# A nanobody against a DUF1902 domain protein

The surface covered by the nanobody combined several β-strands, their adjoining loops and a neighboring helical stretch. It belonged to a DUF1902 domain-containing protein from Euryarchaeota. Nothing was tested at the bench: all structures and binding effects came from computation.

Target sequence: MEVNVMLVRFNIFYYDEGWTARATDHGIITQGETIGELLDNIIEATELNFEDQIGQGEQITVTVTTEPVPDFILELDQADAEPLTQQFECQFKVDRNVKATSC

Starting nanobody: EVQLQASGGGLVQAGGSLRLSCAASRSFSDIFRWGWYRQAPGKQRELVASIIGGGFIKYPDSVKGRFAISRDNAENTVYLQMNSLKPEDTAVYYCNTVLVTGEQFWGQGTQVTVSS

Predicted complex (target, then binder):
Amino acid sequence: MEVNVMLVRFNIFYYDEGWTARATDHGIITQGETIGELLDNIIEATELNFEDQIGQGEQITVTVTTEPVPDFILELDQADAEPLTQQFECQFKVDRNVKATSC
Amino acid sequence: EVQLQASGGGLVQAGGSLRLSCAASRSFSDIFRWGWYRQAPGKQRELVASIIGGGFIKYPDSVKGRFAISRDNAENTVYLQMNSLKPEDTAVYYCNTVLVTGEQFWGQGTQVTVSS
Repeated sequence: MEVNVMLVRFNIFYYDEGWTARATDHGIITQGETIGELLDNIIEATELNFEDQIGQGEQITVTVTTEPVPDFILELDQADAEPLTQQFECQFKVDRNVKATSC
Repeated sequence: EVQLQASGGGLVQAGGSLRLSCAASRSFSDIFRWGWYRQAPGKQRELVASIIGGGFIKYPDSVKGRFAISRDNAENTVYLQMNSLKPEDTAVYYCNTVLVTGEQFWGQGTQVTVSS
């Protein structure tokens, strides 16, 4: 039996009182008020977007990394960039028995 | 080739209501944000409502409680319900969508005029 491993990279940023996560390569976006809520929602969004692959026994590796607030948002809102003061990195796997383990 | 069509503007008396619609010519699977903006003559364009793909909604204080953004994903359409309109709300209203890649699309404006 062959296990396929797929990597999904989320970049996250804090803006306007909330966390936003995007996986640009897959067109996934989700949000949370806290990092914990965000991670739960990342897992849920990953399960929904790859339901068929997970159901076939595939394992999804997810990475979560802080990024600065994207320039296109700052430009649209006419807002100033703030320096990134805290960085977050996490990696975990999503499969049929999902749980966040190393954040 | 992607087009946003904004409609529903017009002339209304102060205290009245209008509902704007903005329809996209095709669906998007990767929308980061829908937005409504307005621009009055001699003023900078300002955001008046936004909804992010995860459901987070934002309004500036000037319209909070009076304007409501909503979307219909099946119809590729976003709406702006504007209540308790004031002469200061007079402007051209624009809709916009931004994809998670940063690619942007803008509608043509629809004029809203609020008379006293």

Numbering ran sequentially along each chain, without an antibody numbering scheme. Each round made replacements in the working design, the best nanobody so far, and was compared with it. Residues below are the binder's unless assigned to the target.

## The helix and the adjacent strands

In round 1, the R33K, G53S and V98G change was predicted to hurt binding badly. R33 in CDR1 had formed a salt bridge with target D77, V98 in CDR3 had rested on target F72 and L76, and G53 in CDR2 had lacked a stable partner. Glycine removed a hydrophobic side chain, but the variant could not be docked reliably, so the cause remained open.

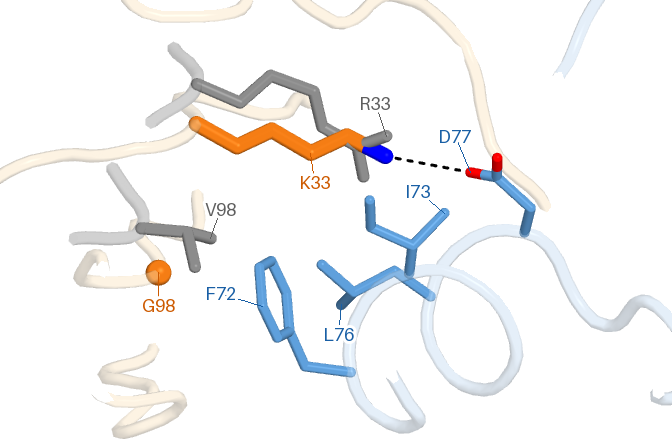
R33K and V98G near target F72, L76 and D77, with old side chains in gray, new ones in orange and target residues in blue. Throughout, dashed lines are the polar contacts of just the one model drawn; the description keeps to bonds found in a majority of the models.

In round 2, R33L, G55T, T101I and G102H greatly weakened predicted binding to the target. Leucine could not replace the charge of R33, while the other positions had only grazed target Q31, T24 and F72, respectively. Again no dependable pose emerged, and the starting design stayed.

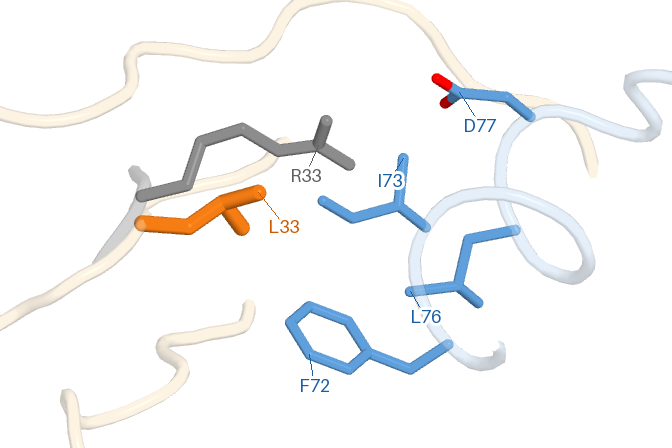
R33L beside target F72, I73, L76 and D77.

In round 3, F32L, V98A and V100L were likely an improvement. In CDR3, L100 kept the backbone hydrogen bond to target R22 and extended its packing from target I29 to R22, T24 and G27. In CDR1, F32 had spread over target F13, T20, I29, F72 and I73, whereas L32 held only F72, as did A98. Smaller side chains may have let the loops settle better, though no replacement was isolated. All were carried forward.

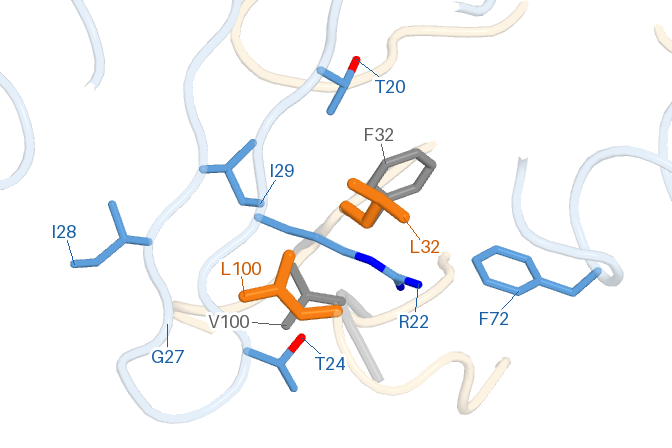
V100L and F32L against target R22, T24, G27, I29 and F72.

## The strand edge and the acidic patches

In round 4, D30F and G55R boosted this binder's modelled binding. F30 in CDR1 lay against target G27, which aspartate had hardly reached. R55 in CDR2 kept the backbone bond to target Q31, added further contact there and formed salt bridges with target E33 and E37. A long cationic side chain plausibly suited that acidic patch. Both replacements entered the working design.

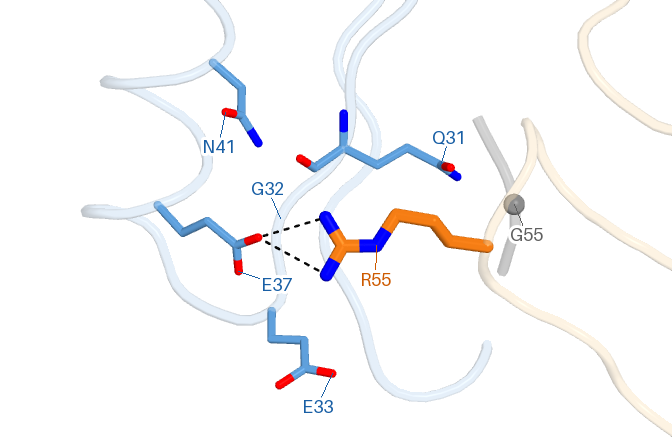
G55R near target Q31, E33 and E37.

In round 5, the K58D and L99P change was computed to hurt binding severely. K58 in CDR2 had hydrogen-bonded to target Y15 and paired with target D16 and D77, while L99 had merely brushed target F72. With no trustworthy pose, charge repulsion and a proline-distorted CDR3 both remained possible explanations.

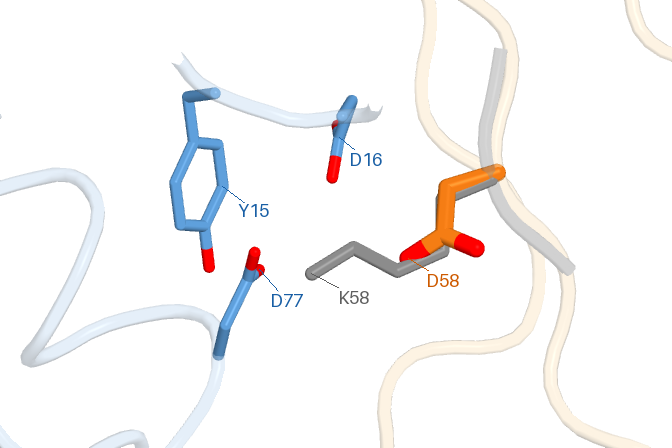
K58D, overlaid on the earlier design's pose, near target Y15, D16 and D77.

## The CDR3 loop and its neighbors

In round 6, R33H and L100F left predicted binding to the target about unchanged. H33 exchanged the salt bridge with target D77 for a hydrogen bond and added packing on target L76. F100 kept its backbone bond to target R22 but no longer leaned on that residue. Both sites appeared to tolerate a ring, and neither replacement was kept.

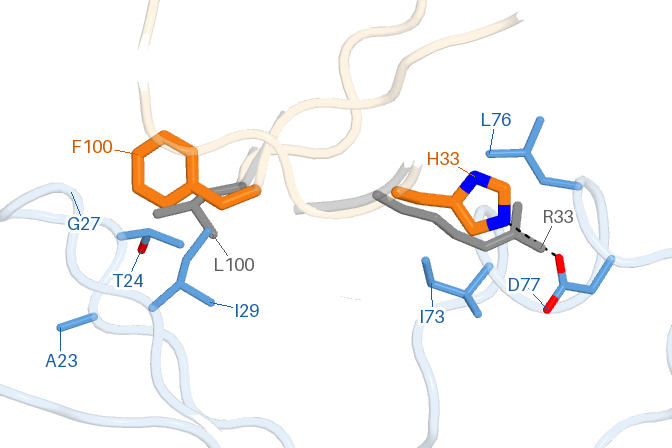
L100F and R33H among target T24, G27, I29, I73, L76 and D77.

In round 7, I52R, N96S, L99P and L100F were likely a major setback. In CDR2, R52 gained hydrogen bonds to target Y15 and T20, where isoleucine had packed, but R55 lost its hydrogen bonds to target Q31. In CDR3, S96 largely let go of target L76 and P99 had no stable partner. F100 behaved as before, so suspicion fell on the others, including the recurring proline.

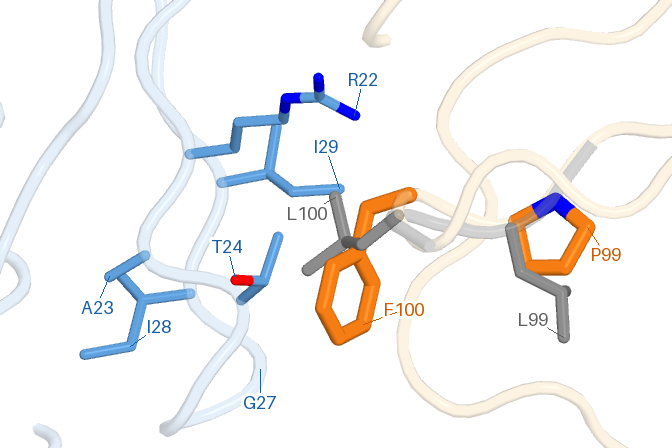
L100F and L99P near target R22, T24, G27 and I29.

In round 8, G54K and G102L did not appreciably alter this binder's expected binding. K54 in CDR2 kept glycine's backbone bond to target Q31. L102 in CDR3 reached target R22, P70 and F72, but L32 came off target F72 and L100 stopped packing on target R22. The leucine may simply have displaced existing contacts, and the pair was set aside.

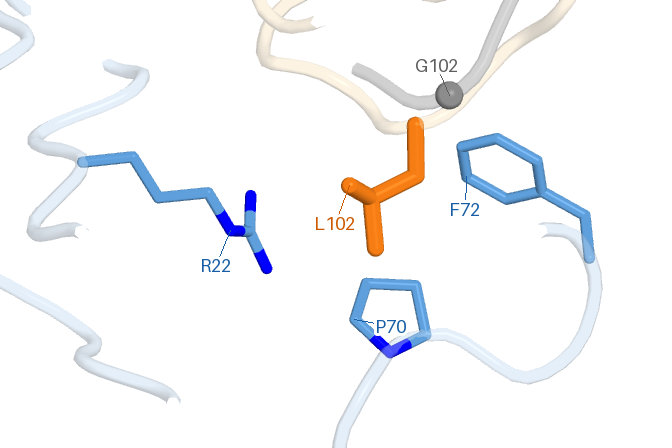
G102L beside target R22, P70 and F72.

In round 9, the K58H, N96P and G102D change was predicted to hurt binding greatly. H58 still touched target D16 but lacked lysine's salt bridges and its bond to target Y15. P96 stayed on target L76, and D102 gained a salt bridge with target R22. That gain apparently could not offset the lost positive charge, possible strain from proline, or both.

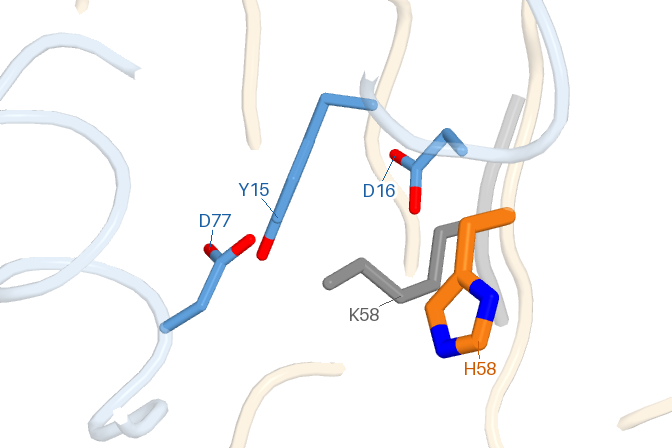
K58H near target Y15, D16 and D77.

## Across CDR1, CDR2 and CDR3

In round 10, L32F, R33A, G54S and L100V sharply weakened modelled binding to the target. F32 regained its broad hydrophobic footprint, and S54 kept the backbone bond to target Q31. A33 gave up target I73 and D77, while V100 packed only on target I29. R55 and K58 also lost their salt bridges to target E33 and D16, respectively. The extra aromatic contact did not rescue the combination.

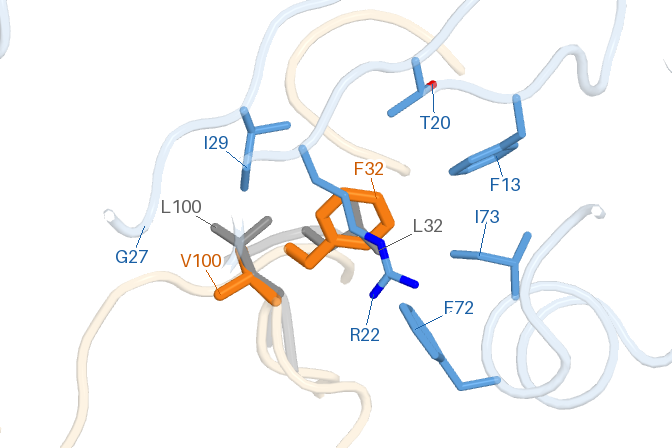
L100V and L32F against target F13, T20, R22, I29, F72 and I73.

In round 11, R55G and G102F were likely a setback. G55 retained only its backbone bond to target Q31, losing the salt bridges with target E33 and E37. F102 covered target R22, P70 and F72, just as leucine had in a neutral round, which suggested that the missing arginine mattered more.

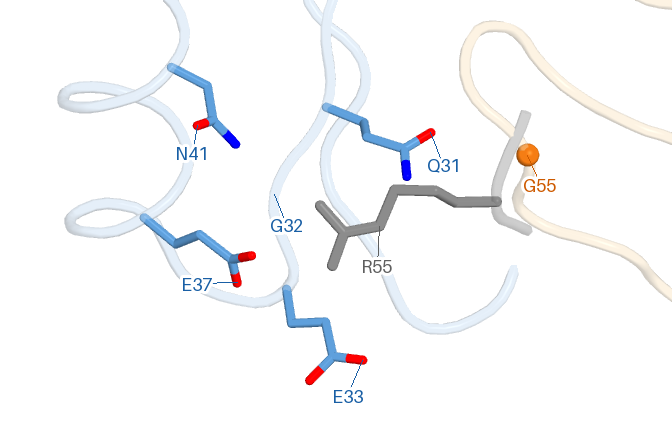
R55G near target Q31, E33 and E37.

In round 12, F30L, G53D, G54D and L100Y greatly reduced this binder's predicted binding. L30 stayed on target G27, and Y100 resembled the earlier F100. D53 gained a hydrogen bond to target Q31, but positions 52, 54 and 55 lost their backbone bonds to it. The aspartates may have reshaped the glycine-rich turn, besides adding negative charge near an acidic surface.

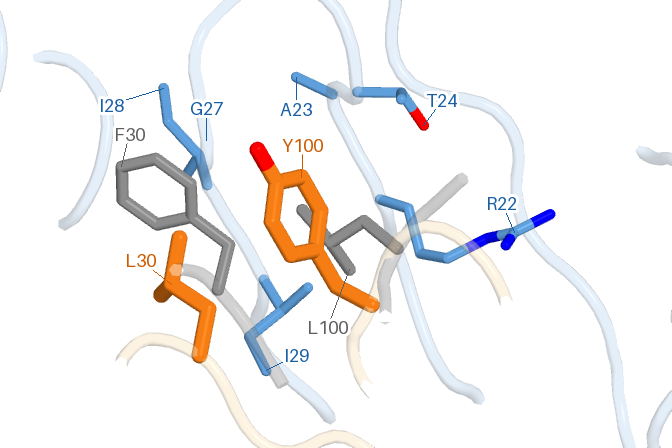
L100Y and F30L near target R22, T24, G27 and I29.

In round 13, the R33A, G54S, F56I and L100V change was predicted to help binding. In CDR2, F56 had lain on target G18, W19 and Q31, whereas I56 packed on target Y15 and D16. S54 held its bond to target Q31, and V100 contacted target R22, T24 and I29. A33 lost the salt bridge, but framework Y37 and L47 gained contacts along target L76, D77 and Q78.

Round 10 had shared three of these replacements, so the difference lay in leucine at 32, isoleucine at 56, or both. All four were carried forward.

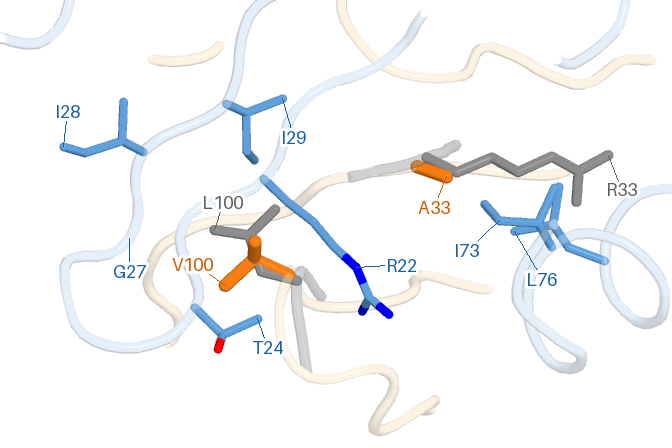
L100V and R33A near target R22, T24, I29, I73 and L76.

## CDR2 and the end of the helix

In round 14, S50A and I57M weakened computed binding to the target. In CDR2, A50 traded serine's hydrogen bond to target D77 for packing on target L76. M57 took over target Y15 and D16 from I56, and R55 lost its salt bridge with target E37. Polar contacts seemed to have been sacrificed for little new packing.

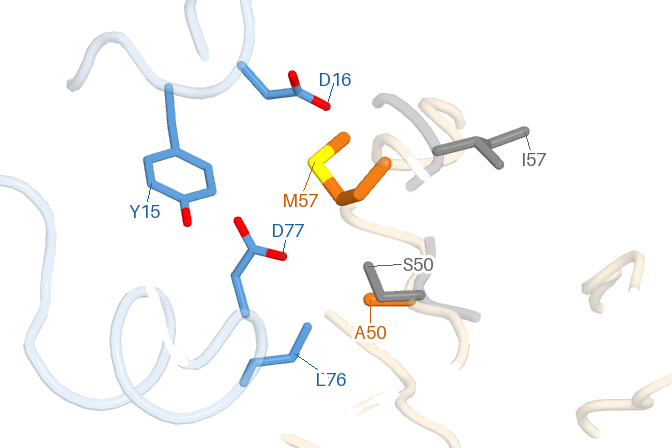
S50A and I57M near target Y15, D16, L76 and D77.

In round 15, L32T and G53S were likely a severe setback. L32 had sat on target I29 and F72, a hydrophobic site that smaller, polar threonine might fill poorly. G53 had scarcely met target Q31, but its flexibility may have served the turn. No reliable pose was available to test either idea.

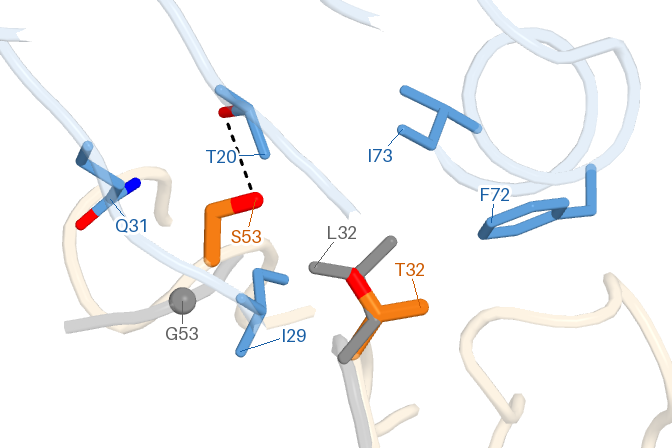
L32T and G53S near target I29, Q31 and F72.

In round 16, F30H, L32V, I52R and Q104I greatly reduced this binder's expected binding. F30 had covered target G27, L32 target I29 and F72, and I52 target Y15 and I73. Q104 in CDR3 had touched target F72 and hydrogen-bonded to target E75, a bond that isoleucine's side chain could not make. The variant's placement was too uncertain to apportion the loss.

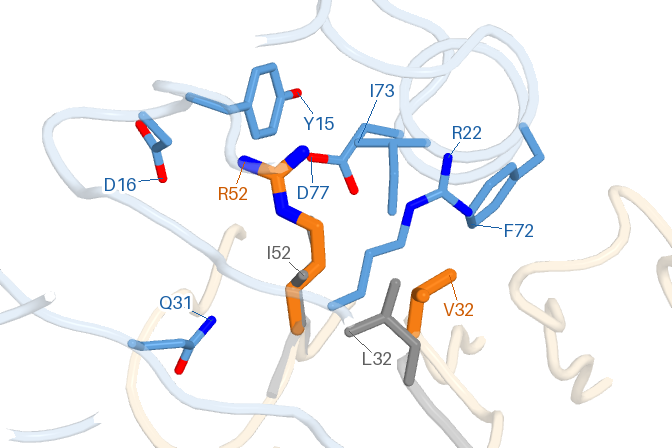
I52R and L32V, overlaid on the earlier design's pose, near target Y15, Q31, F72 and I73.

In round 17, the G35F and S50R change was roughly neutral for predicted binding. F35 in CDR1 added packing on target L76 and D77, and R50 replaced serine's hydrogen bond with salt bridges to target D16 and D77. However, framework R45 and L47 lost their backbone bonds to target Q78, perhaps cancelling the gain. The working design stayed as it was.

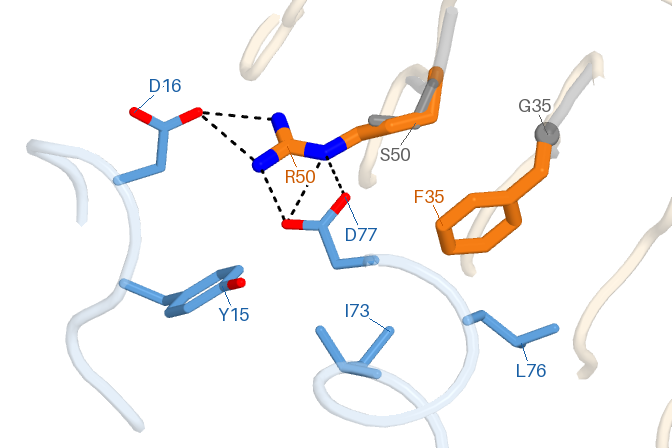
S50R and G35F near target D16, L76 and D77.

## The loop turns and the rim

In round 18, G53R and I56F sharply weakened modelled binding to the target. I56 had packed on target Y15 and D16, while G53 had only skimmed target Q31. No credible pose emerged. Earlier working designs had accommodated F56, whereas every variant lacking G53 had fared badly, making arginine the likelier cause.

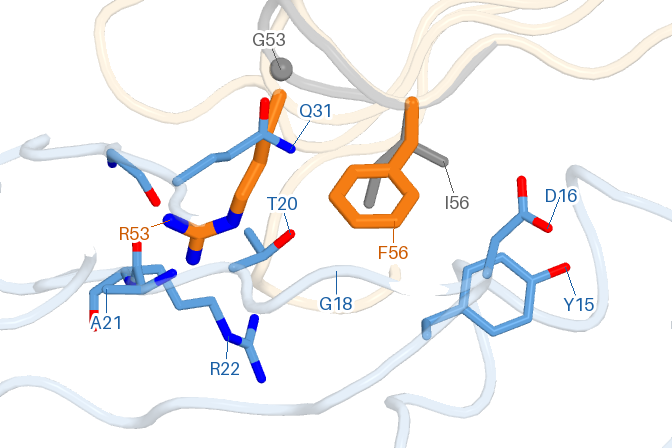
I56F and G53R, overlaid on the earlier design's pose, near target Y15, D16 and Q31.

In round 19, F30Q, N96W and T101N were likely a setback. Q30 mostly withdrew from target G27, and N101 remained as marginal to target R22 and T24 as threonine had been. W96 gained packing on target L76, but Y37 lost its hold there and R45 lost its bond to target Q78. The bulky tryptophan may have crowded the framework away.

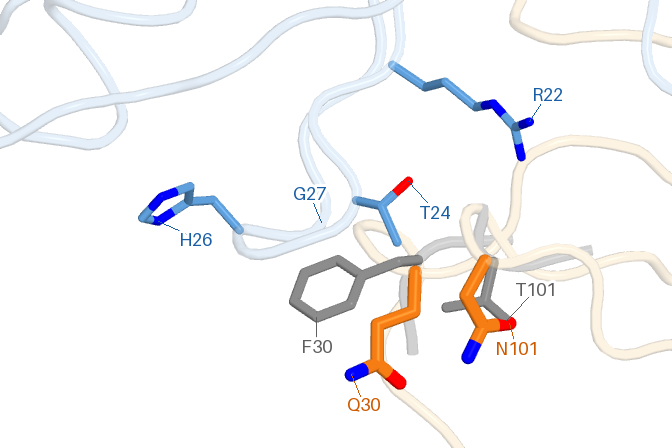
F30Q and T101N near target R22, T24 and G27.

## The interface as a whole

The best design overall came from round 13. It differed from the start by D30F, F32L, R33A, G54S, G55R, F56I and V98A, and was predicted to bind far better, with a confidently modelled interface.

Final nanobody: EVQLQASGGGLVQAGGSLRLSCAASRSFSFILAWGWYRQAPGKQRELVASIIGSRIIKYPDSVKGRFAISRDNAENTVYLQMNSLKPEDTAVYYCNTALVTGEQFWGQGTQVTVSS

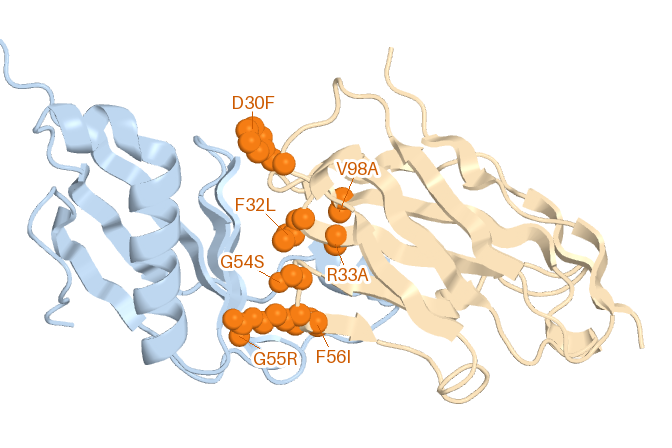
The final complex, with the target in pale blue, the binder in pale orange and side chains that differ from the start as orange spheres.

The predictions favored moderately sized hydrophobic side chains over the target's strands and helix: L32 on target I29 and F72, A98 on target F72, and valine or leucine at 100, with a backbone bond to target R22. F30 supplied a flat face for target G27, while I52 and I56 covered target Y15.

Around that packing, they favored backbone bonds from positions 52, 54 and 55 to target Q31, with glycine at 53. Acidic target residues were best met by cations or hydrogen-bond donors: R55 at target E37, S50 and K58 at target D77, and Q104 at target E75. Framework Y37, R45 and L47 held target L76 through Q78, and the salt bridge from position 33 was dispensable in that setting.

Although replacements were never tried singly, the predictions argued against acidic residues in CDR2, prolines in CDR3, arginine at 52, threonine or valine at 32, and any replacement of G53. They gave no advantage to added bulk that displaced existing contacts.